# Editing a minibinder against a PfpI family protease

The target is a PfpI family intracellular protease from Sphingobacterium.

Target sequence: MSLFTKYIYTHIIMNKIAILAADGFKEIELKSPKIYLQNKGFQVDIVSPKDIEFVRSWNHFDWGPSYPIDVHLAEADPAVYEALILPGGTLSPDALRVLPKALDFIKHFIEQKKLIAAICHGAWPLVELDYVKGKRMTSVSNIRSDLKNAGAIWEDEAVIQDGNLISSRTPDDLEFFNSAVTAYLEEVTL

Starting binder: QSLAEIMASEGHSPRMVRAAARVESIIRSAKAAGEPPSEEEMRLVRRVVRRSPRAMEFVLELA

The predicted pose of the binder on its target:
Amino acid sequence: MSLFTKYIYTHIIMNKIAILAADGFKEIELKSPKIYLQNKGFQVDIVSPKDIEFVRSWNHFDWGPSYPIDVHLAEADPAVYEALILPGGTLSPDALRVLPKALDFIKHFIEQKKLIAAICHGAWPLVELDYVKGKRMTSVSNIRSDLKNAGAIWEDEAVIQDGNLISSRTPDDLEFFNSAVTAYLEEVTL
Amino acid sequence: QSLAEIMASEGHSPRMVRAAARVESIIRSAKAAGEPPSEEEMRLVRRVVRRSPRAMEFVLELA
């Protein structure tokens, strides 16, 4: 099998989506897109820097249930994923934005112009990568000034798409977020 | 038989049929050049083949 043929086989059957999360991700902002995209036939992997088999969610003012990690970040190959989802929760994006391996993982999607979809605080790590400069986007209002100071054109909308960047604000926007992600992955535009 | 003809025969939209023609061109050109398609090109390939098992088979055979 030639390298060309192997490349096509590998990349044509690619239906994998990565959700990158650390402890303290807002549970519904991971769970909702995961279930939605699985129902559309995508394989959705939870990628996490945790040293153990589980990453723990956050609900309101308290810790929520733990979720199995599908791929540990230390061993994750971003090339197998066609899209990246960054859920919010304050603790998870705050932890990810200072981890070089997390930033390198995200950087692949930026460099390869793959879909990045971020909700709530989920866009925080993108500030570290100079990705948001000049991008139209939204987020939870708490990080609006951070994004604007990094050069983003922030708008208060349920969902914003700027090329391969999709962003939303809070769980109330999840139906719009999930619909936009799916449209990006399935619709053809010429 | 072309990929566009397969998609048309299955009742796909004119936009999808045009995308299928572009996909076939992408794969043939990349194979002839010995260079893989770009990620942007591969996104279009995936979007088209997701809509039809026959389209998937066609592209895999062509590669």
């Amino acid at each position: 099998m030639s390298l060309f043929t192997k490349y096509i086989y590998t990349h044509i059957i690619m239906n994998k989506i990565a959700i990158l999360a650390a402890d303290g991700f807002k549970e519904i902002e991971l769970k909702s897109p995961k279930i939605y995209l699985q129902n559309k036939g995508f394989q959705v992997d939870i990628v996490s820097p945790k040293d153990i088999e589980f990453v723990r969610s956050w609900n309101h003012f308290d810790w929520g249930p733990s979720y199995p990690i599908d791929v540990h970040l230390a061993e994750a190959d971003p090339a197998v994923y066609e899209a990246l989802i960054l859920p919010g929760g304050t603790l998870s994006p705050d932890a990810l934005r200072v981890l070089p391996k997390a930033l390198d993982f995200i950087k692949h999607f930026i460099e390869q112009k793959k879909l990045i979809a971020a909700i709530c605080h989920g866009a925080w790590p993108l500030v570290e990568l100079d990705y948001v400069k000049g991008k139209r986007m939204t987020s939870v209002s708490n990080i609006r000034s951070d994004l604007k100071n990094a050069g983003a054109i922030w708008e208060d909308e349920a969902v914003i798409q700027d090329g391969n960047l999709i962003s939303s604000r809070t769980p109330d926007d999840l139906e719009f977020f999930n619909s936009a992600v799916t449209a990006y992955l399935e619709e053809v535009t010429l | 038989q072309s990929l566009a003809e397969i998609m048309a025969s299955e009742g796909h939209s004119p936009r999808m049929v045009r995308a299928a023609a572009r996909v076939e061109s992408i794969i043939r050109s990349a194979k002839a050049a010995g260079e893989p398609p770009s990620e942007e090109e591969m996104r279009l390939v995936r979007r088209v083949v997701r809509r039809s098992p026959r389209a998937m088979e066609f592209v895999l055979e062509l590669a």

All structures and binding changes here are computed predictions, not laboratory measurements.

## Around the target's Leu190, Ile12 and Glu82

With R18I+M56V in place, the binder is predicted to outbind the starting design. Its Ile18 lies against the target's Leu190 as Arg18 did, plausibly a better match for that nonpolar side chain. The shorter Val56 only grazes the target's Ile12, where Met56 made fuller contact. Neither edit can be credited alone, and both enter the running best.

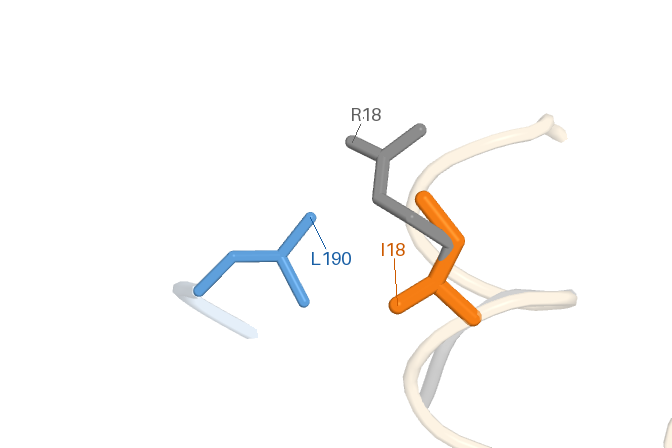
R18I beside the target's Leu190, with the old side chain gray, the new one orange and target residues blue. The close-ups each come from a single predicted structure, whose polar contacts are dashed; the discussion ignores those that don't recur across predictions.

Once M16F+E39D+A63F is introduced, the predicted interaction weakens sharply, leaving no reliable pose. In the running best, Met16 touches the target's Val188, Glu39 its Lys114, and Ala63 its Phe4, Thr5 and Ile8. A ring may not fit where the small alanine sits, though any of the edits could be responsible.

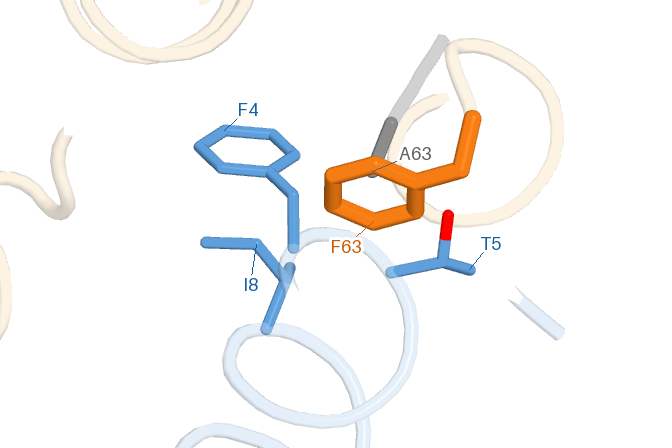
A63F laid onto the earlier design's pose, near the target's Phe4, Thr5 and Ile8.

When it comes to R46K+L60F, predicted binding gets much worse, and the binder's placement becomes uncertain. Its Arg46 had formed a salt bridge with the target's Glu82, while Leu60 rested on the target's Tyr9 and Ile12. Lysine keeps the charge but lacks arginine's reach and forked tip, and phenylalanine adds bulk. Either could spoil the fit.

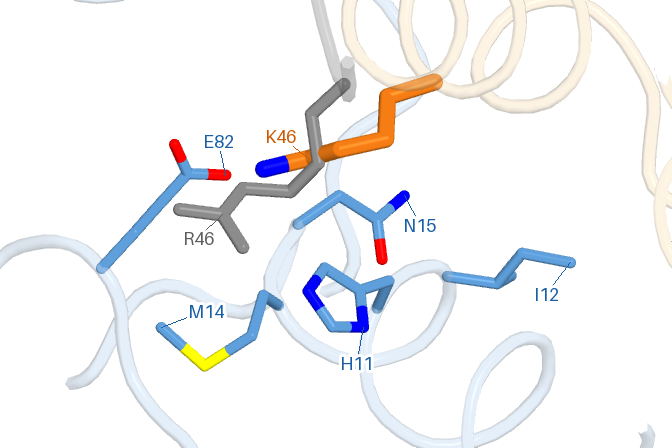
R46K among the target's His11, Ile12, Met14 and Glu82.

As for V59R, the binder ends up binding far worse in the prediction, with no dependable pose. Its Val59 only brushed the target's Ile8 and Ile12, but a long, charged side chain is probably hard to accommodate beside them. A light contact does not make a position free to change.

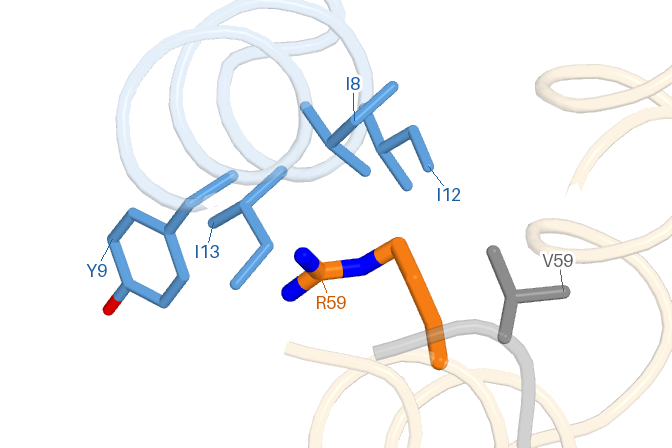
V59R near the target's Ile8, Tyr9, Ile12 and Ile13.

What is modeled next is R50K+L60W, and it appears to impair binding severely. The complex cannot be placed with confidence. The binder's Arg50 had engaged the target's Asn15, Phe42, Glu82 and Leu185 backbone, a network lysine would struggle to reproduce. Tryptophan may also crowd the target's Tyr9 and Ile12, so the cause stays open.

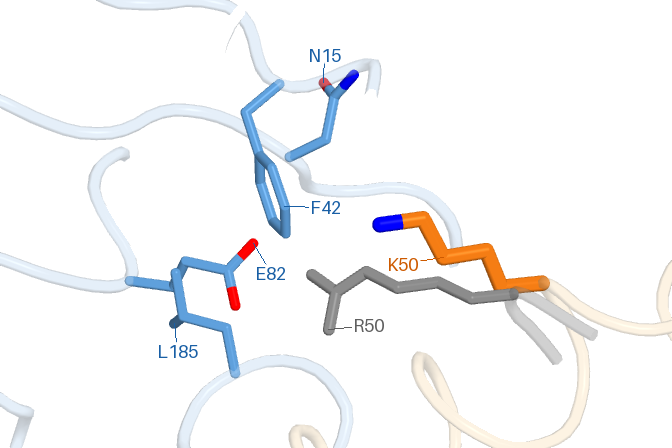
R50K among the target's Asn15, Phe42, Glu82 and Leu185.

## Around the target's Val188 and Tyr184

With M16K in place, the binder is expected to outbind the running best, and the edit is carried forward. Lys16 touches the target's Val188 just as methionine did, presumably through its hydrocarbon stem. Elsewhere, the binder's Arg51 gains a salt bridge to the target's Glu186 and a hydrogen bond to its Lys40 backbone, so the benefit may be indirect.

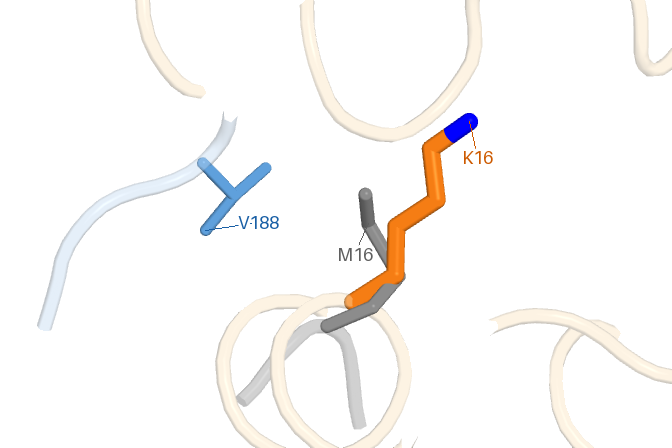
M16K beside the target's Val188.

Once R43F is introduced, the modeled interaction weakens. Phenylalanine still leans on the target's Tyr184, but it cannot donate the hydrogen bond that arginine gave to the target's Lys113 backbone. Aromatic contact apparently does not make up for that polar link.

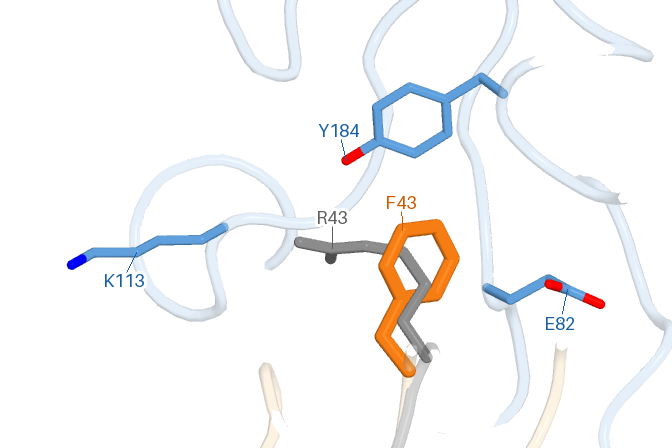
R43F near the target's Glu82, Lys113 and Tyr184.

Now, when it comes to R15E, predicted binding stays about where it was. The binder's Arg15 touched the target's Leu190, and Glu15 reaches both that residue and Val188. Tolerance of a charge reversal suggests that charge matters little here. The running best keeps arginine.

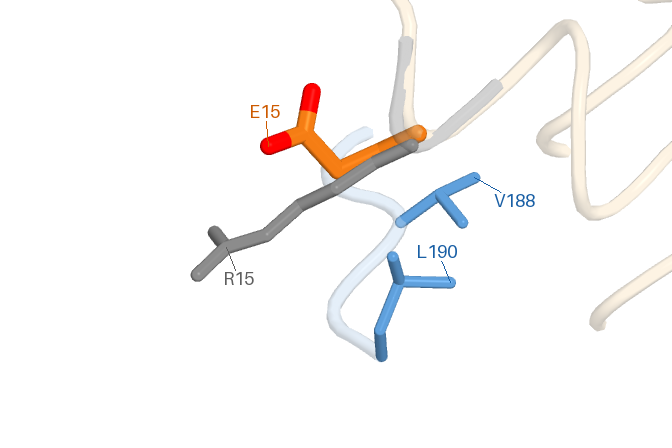
R15E beside the target's Val188 and Leu190.

As for R15D+A30M, computed binding ends up far worse, without a trustworthy pose. Aspartate offers less hydrocarbon to the target's Leu190 than arginine did, while methionine replaces a small alanine lying against the target's Phe4. Since Glu15 was tolerated, crowding at binder position 30 is a reasonable suspect, though it is not tested alone.

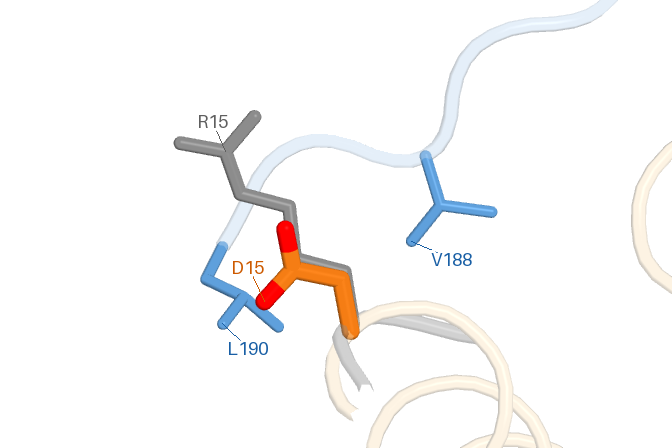
R15D laid onto the earlier design's pose, beside the target's Val188 and Leu190.

## The target's Gln112 and the binder's third and fourth helices

What is modeled in this design is E39P, and it appears to leave binding essentially unaffected. The binder's Glu39 only skimmed the target's Gln112 and Lys114, and proline still skims Gln112, so there was probably little to lose. The edit is not kept.

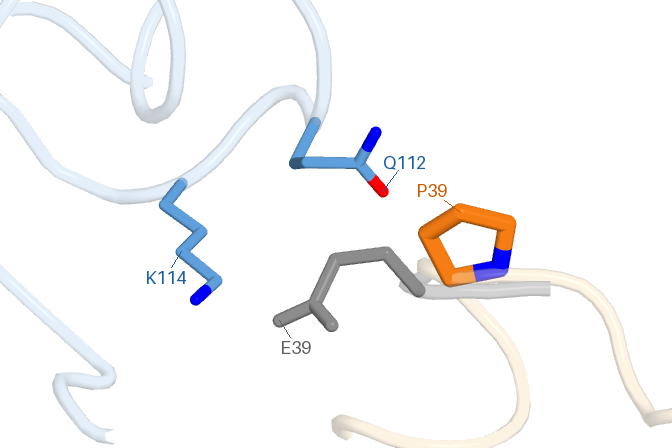
E39P near the target's Gln112 and Lys114.

With V59M+L60Y in place, the binder is predicted to fall far short of the running best. Met59 retains valine's contact with the target's Ile12, while Tyr60 keeps the target's Tyr9 but trades its Ile8 for Ile12. The binder's Ile27 also loses the target's Ile8. The larger side chains may shift how the helices sit together, though these contacts do not clearly explain so large a drop.

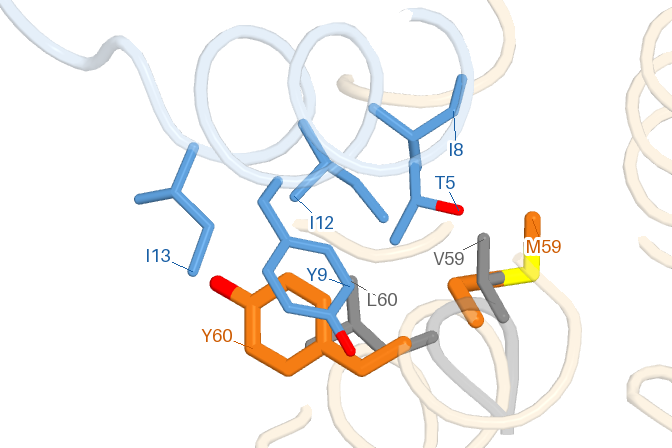
V59M+L60Y against the target's Ile8, Tyr9, Ile12 and Ile13.

Once R15Q+E39Q+L44F is introduced, the predicted interaction strengthens, and all three edits join the running best. Gln15 eases away from the target's Leu190, while Gln39 turns a faint contact with the target's Gln112 into a hydrogen bond. Phe44 settles against the target's Val188, which leucine scarcely reached, and the binder's Val48 joins it there. Both the new bond and the fuller nonpolar cover could help, but their contributions cannot be separated.

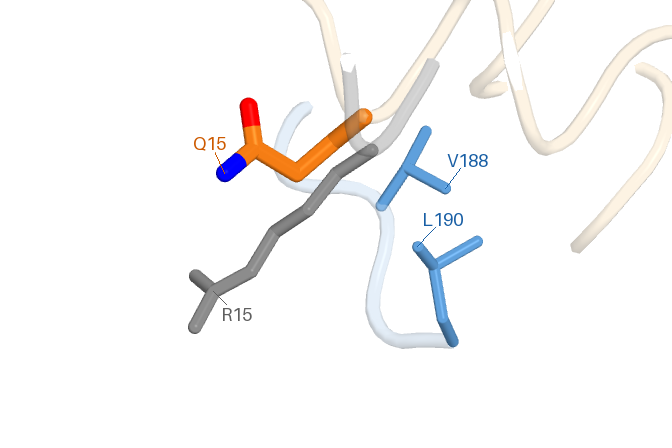
R15Q beside the target's Val188 and Leu190.

## Along the target's N-terminal helix

When it comes to K31Q, predicted binding holds roughly steady. Glutamine rests against the target's Phe4 as lysine did, suggesting that this contact needs no positive charge. The running best retains Lys31.

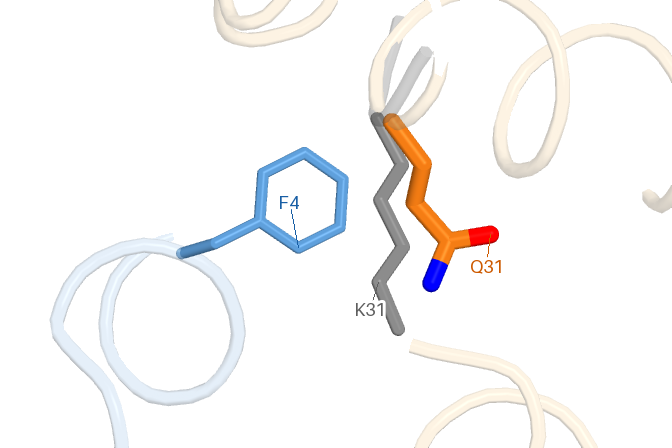
K31Q beside the target's Phe4.

As for R46M+V56Q, the binder ends up with much poorer predicted binding. Met46 still touches the target's His11, Ile12, Met14 and Glu82, but arginine's salt bridge to Glu82 and hydrogen bond to the His11 backbone are gone. Gln56 puts a polar side chain in valine's place against the target's Ile12. Both edits preserve contact while changing its chemistry, and either may be costly.

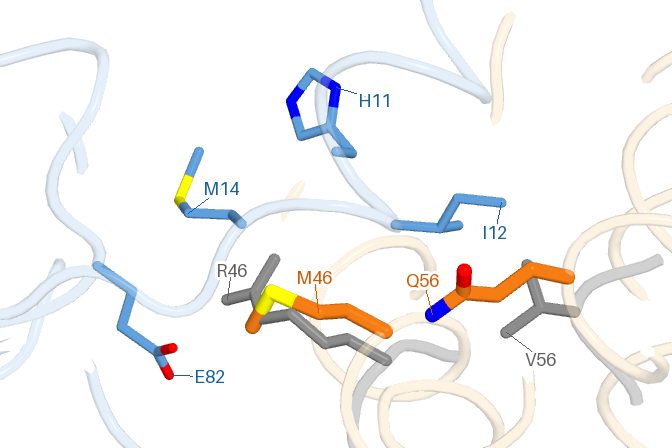
R46M+V56Q among the target's His11, Ile12, Met14 and Glu82.

What is modeled here is P36A+R50K+A63Q, and it appears to impair binding greatly. Ala36 keeps proline's contact with the target's Tyr7, but Gln63 loses alanine's hold on the target's Phe4 and Ile8. Lys50 makes neither arginine's salt bridge to the target's Glu82 nor its hydrogen bond to Asn15. This suggests that charge alone is not enough there, although the other edits may share the blame.

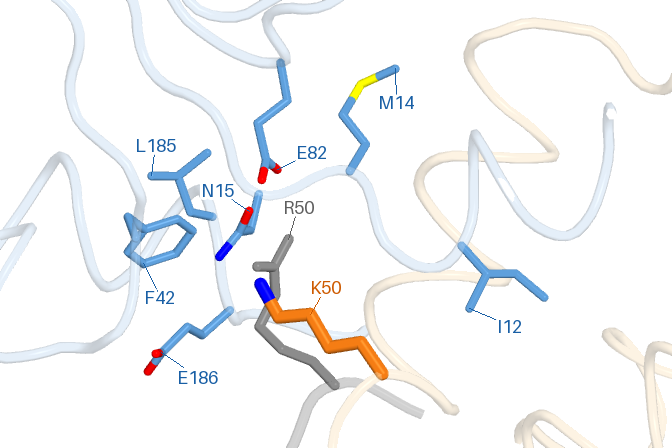
R50K near the target's Ile12, Asn15, Phe42 and Glu82.

With M42Y in place, the binder is predicted to underperform the running best by a wide margin. Its Met42 nestled among the target's Tyr7, Ile8 and His11. Tyrosine keeps the latter two but loses Tyr7, and the binder's Pro37 also loses its contact and backbone hydrogen bond with that target residue. A rigid ring probably fits this spot less well than flexible methionine.

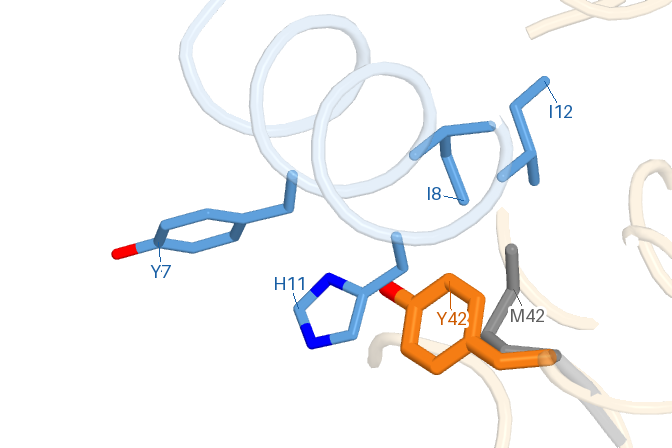
M42Y among the target's Tyr7, Ile8, His11 and Ile12.

## The whole interface

The best design overall carries R15Q+M16K+R18I+E39Q+L44F+M56V. It is predicted to bind far better than the start, with a confidently modeled interface.

Final binder: QSLAEIMASEGHSPQKVIAAARVESIIRSAKAAGEPPSQEEMRFVRRVVRRSPRAVEFVLELA

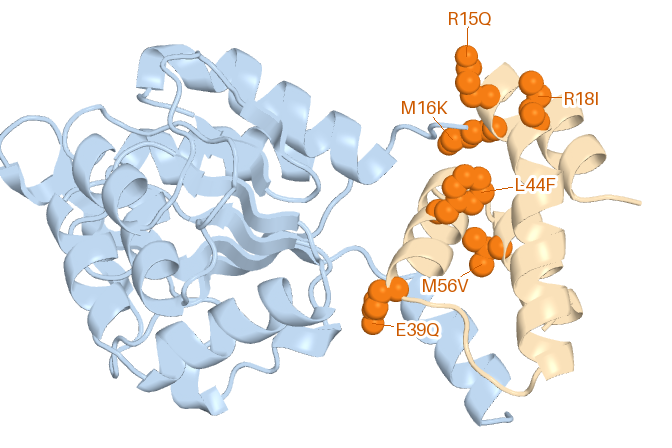
The final complex, with the target pale blue, the binder pale orange and side chains that differ from the start as orange spheres.

The predictions favor a binder with arginines at the center of its interface. Arg46 and Arg50 pair with the target's Glu82, while Arg43, Arg47 and Arg51 hydrogen bond to its backbone. Every design replacing Arg43, Arg46 or Arg50 fares worse, even with lysine, though only Arg43 is changed alone.

Against the target's N-terminal helix, they favor modest nonpolar side chains on the binder: flexible Met42, aliphatic Val59 and Leu60, and small Ala30 and Ala63. Tyrosine at 42 and arginine at 59 are the clearest things to avoid. Extra bulk at 30, 60 and 63 also looks risky, on the evidence of combined edits.

Near the target's Val188 and Leu190, the favored binder offers hydrocarbon surface through Ile18, Phe44 and Lys16, with only the lysine shown to help by itself. Binder positions 15, 31 and 39 each tolerate a change of charge, making them the likeliest places to vary without losing predicted binding.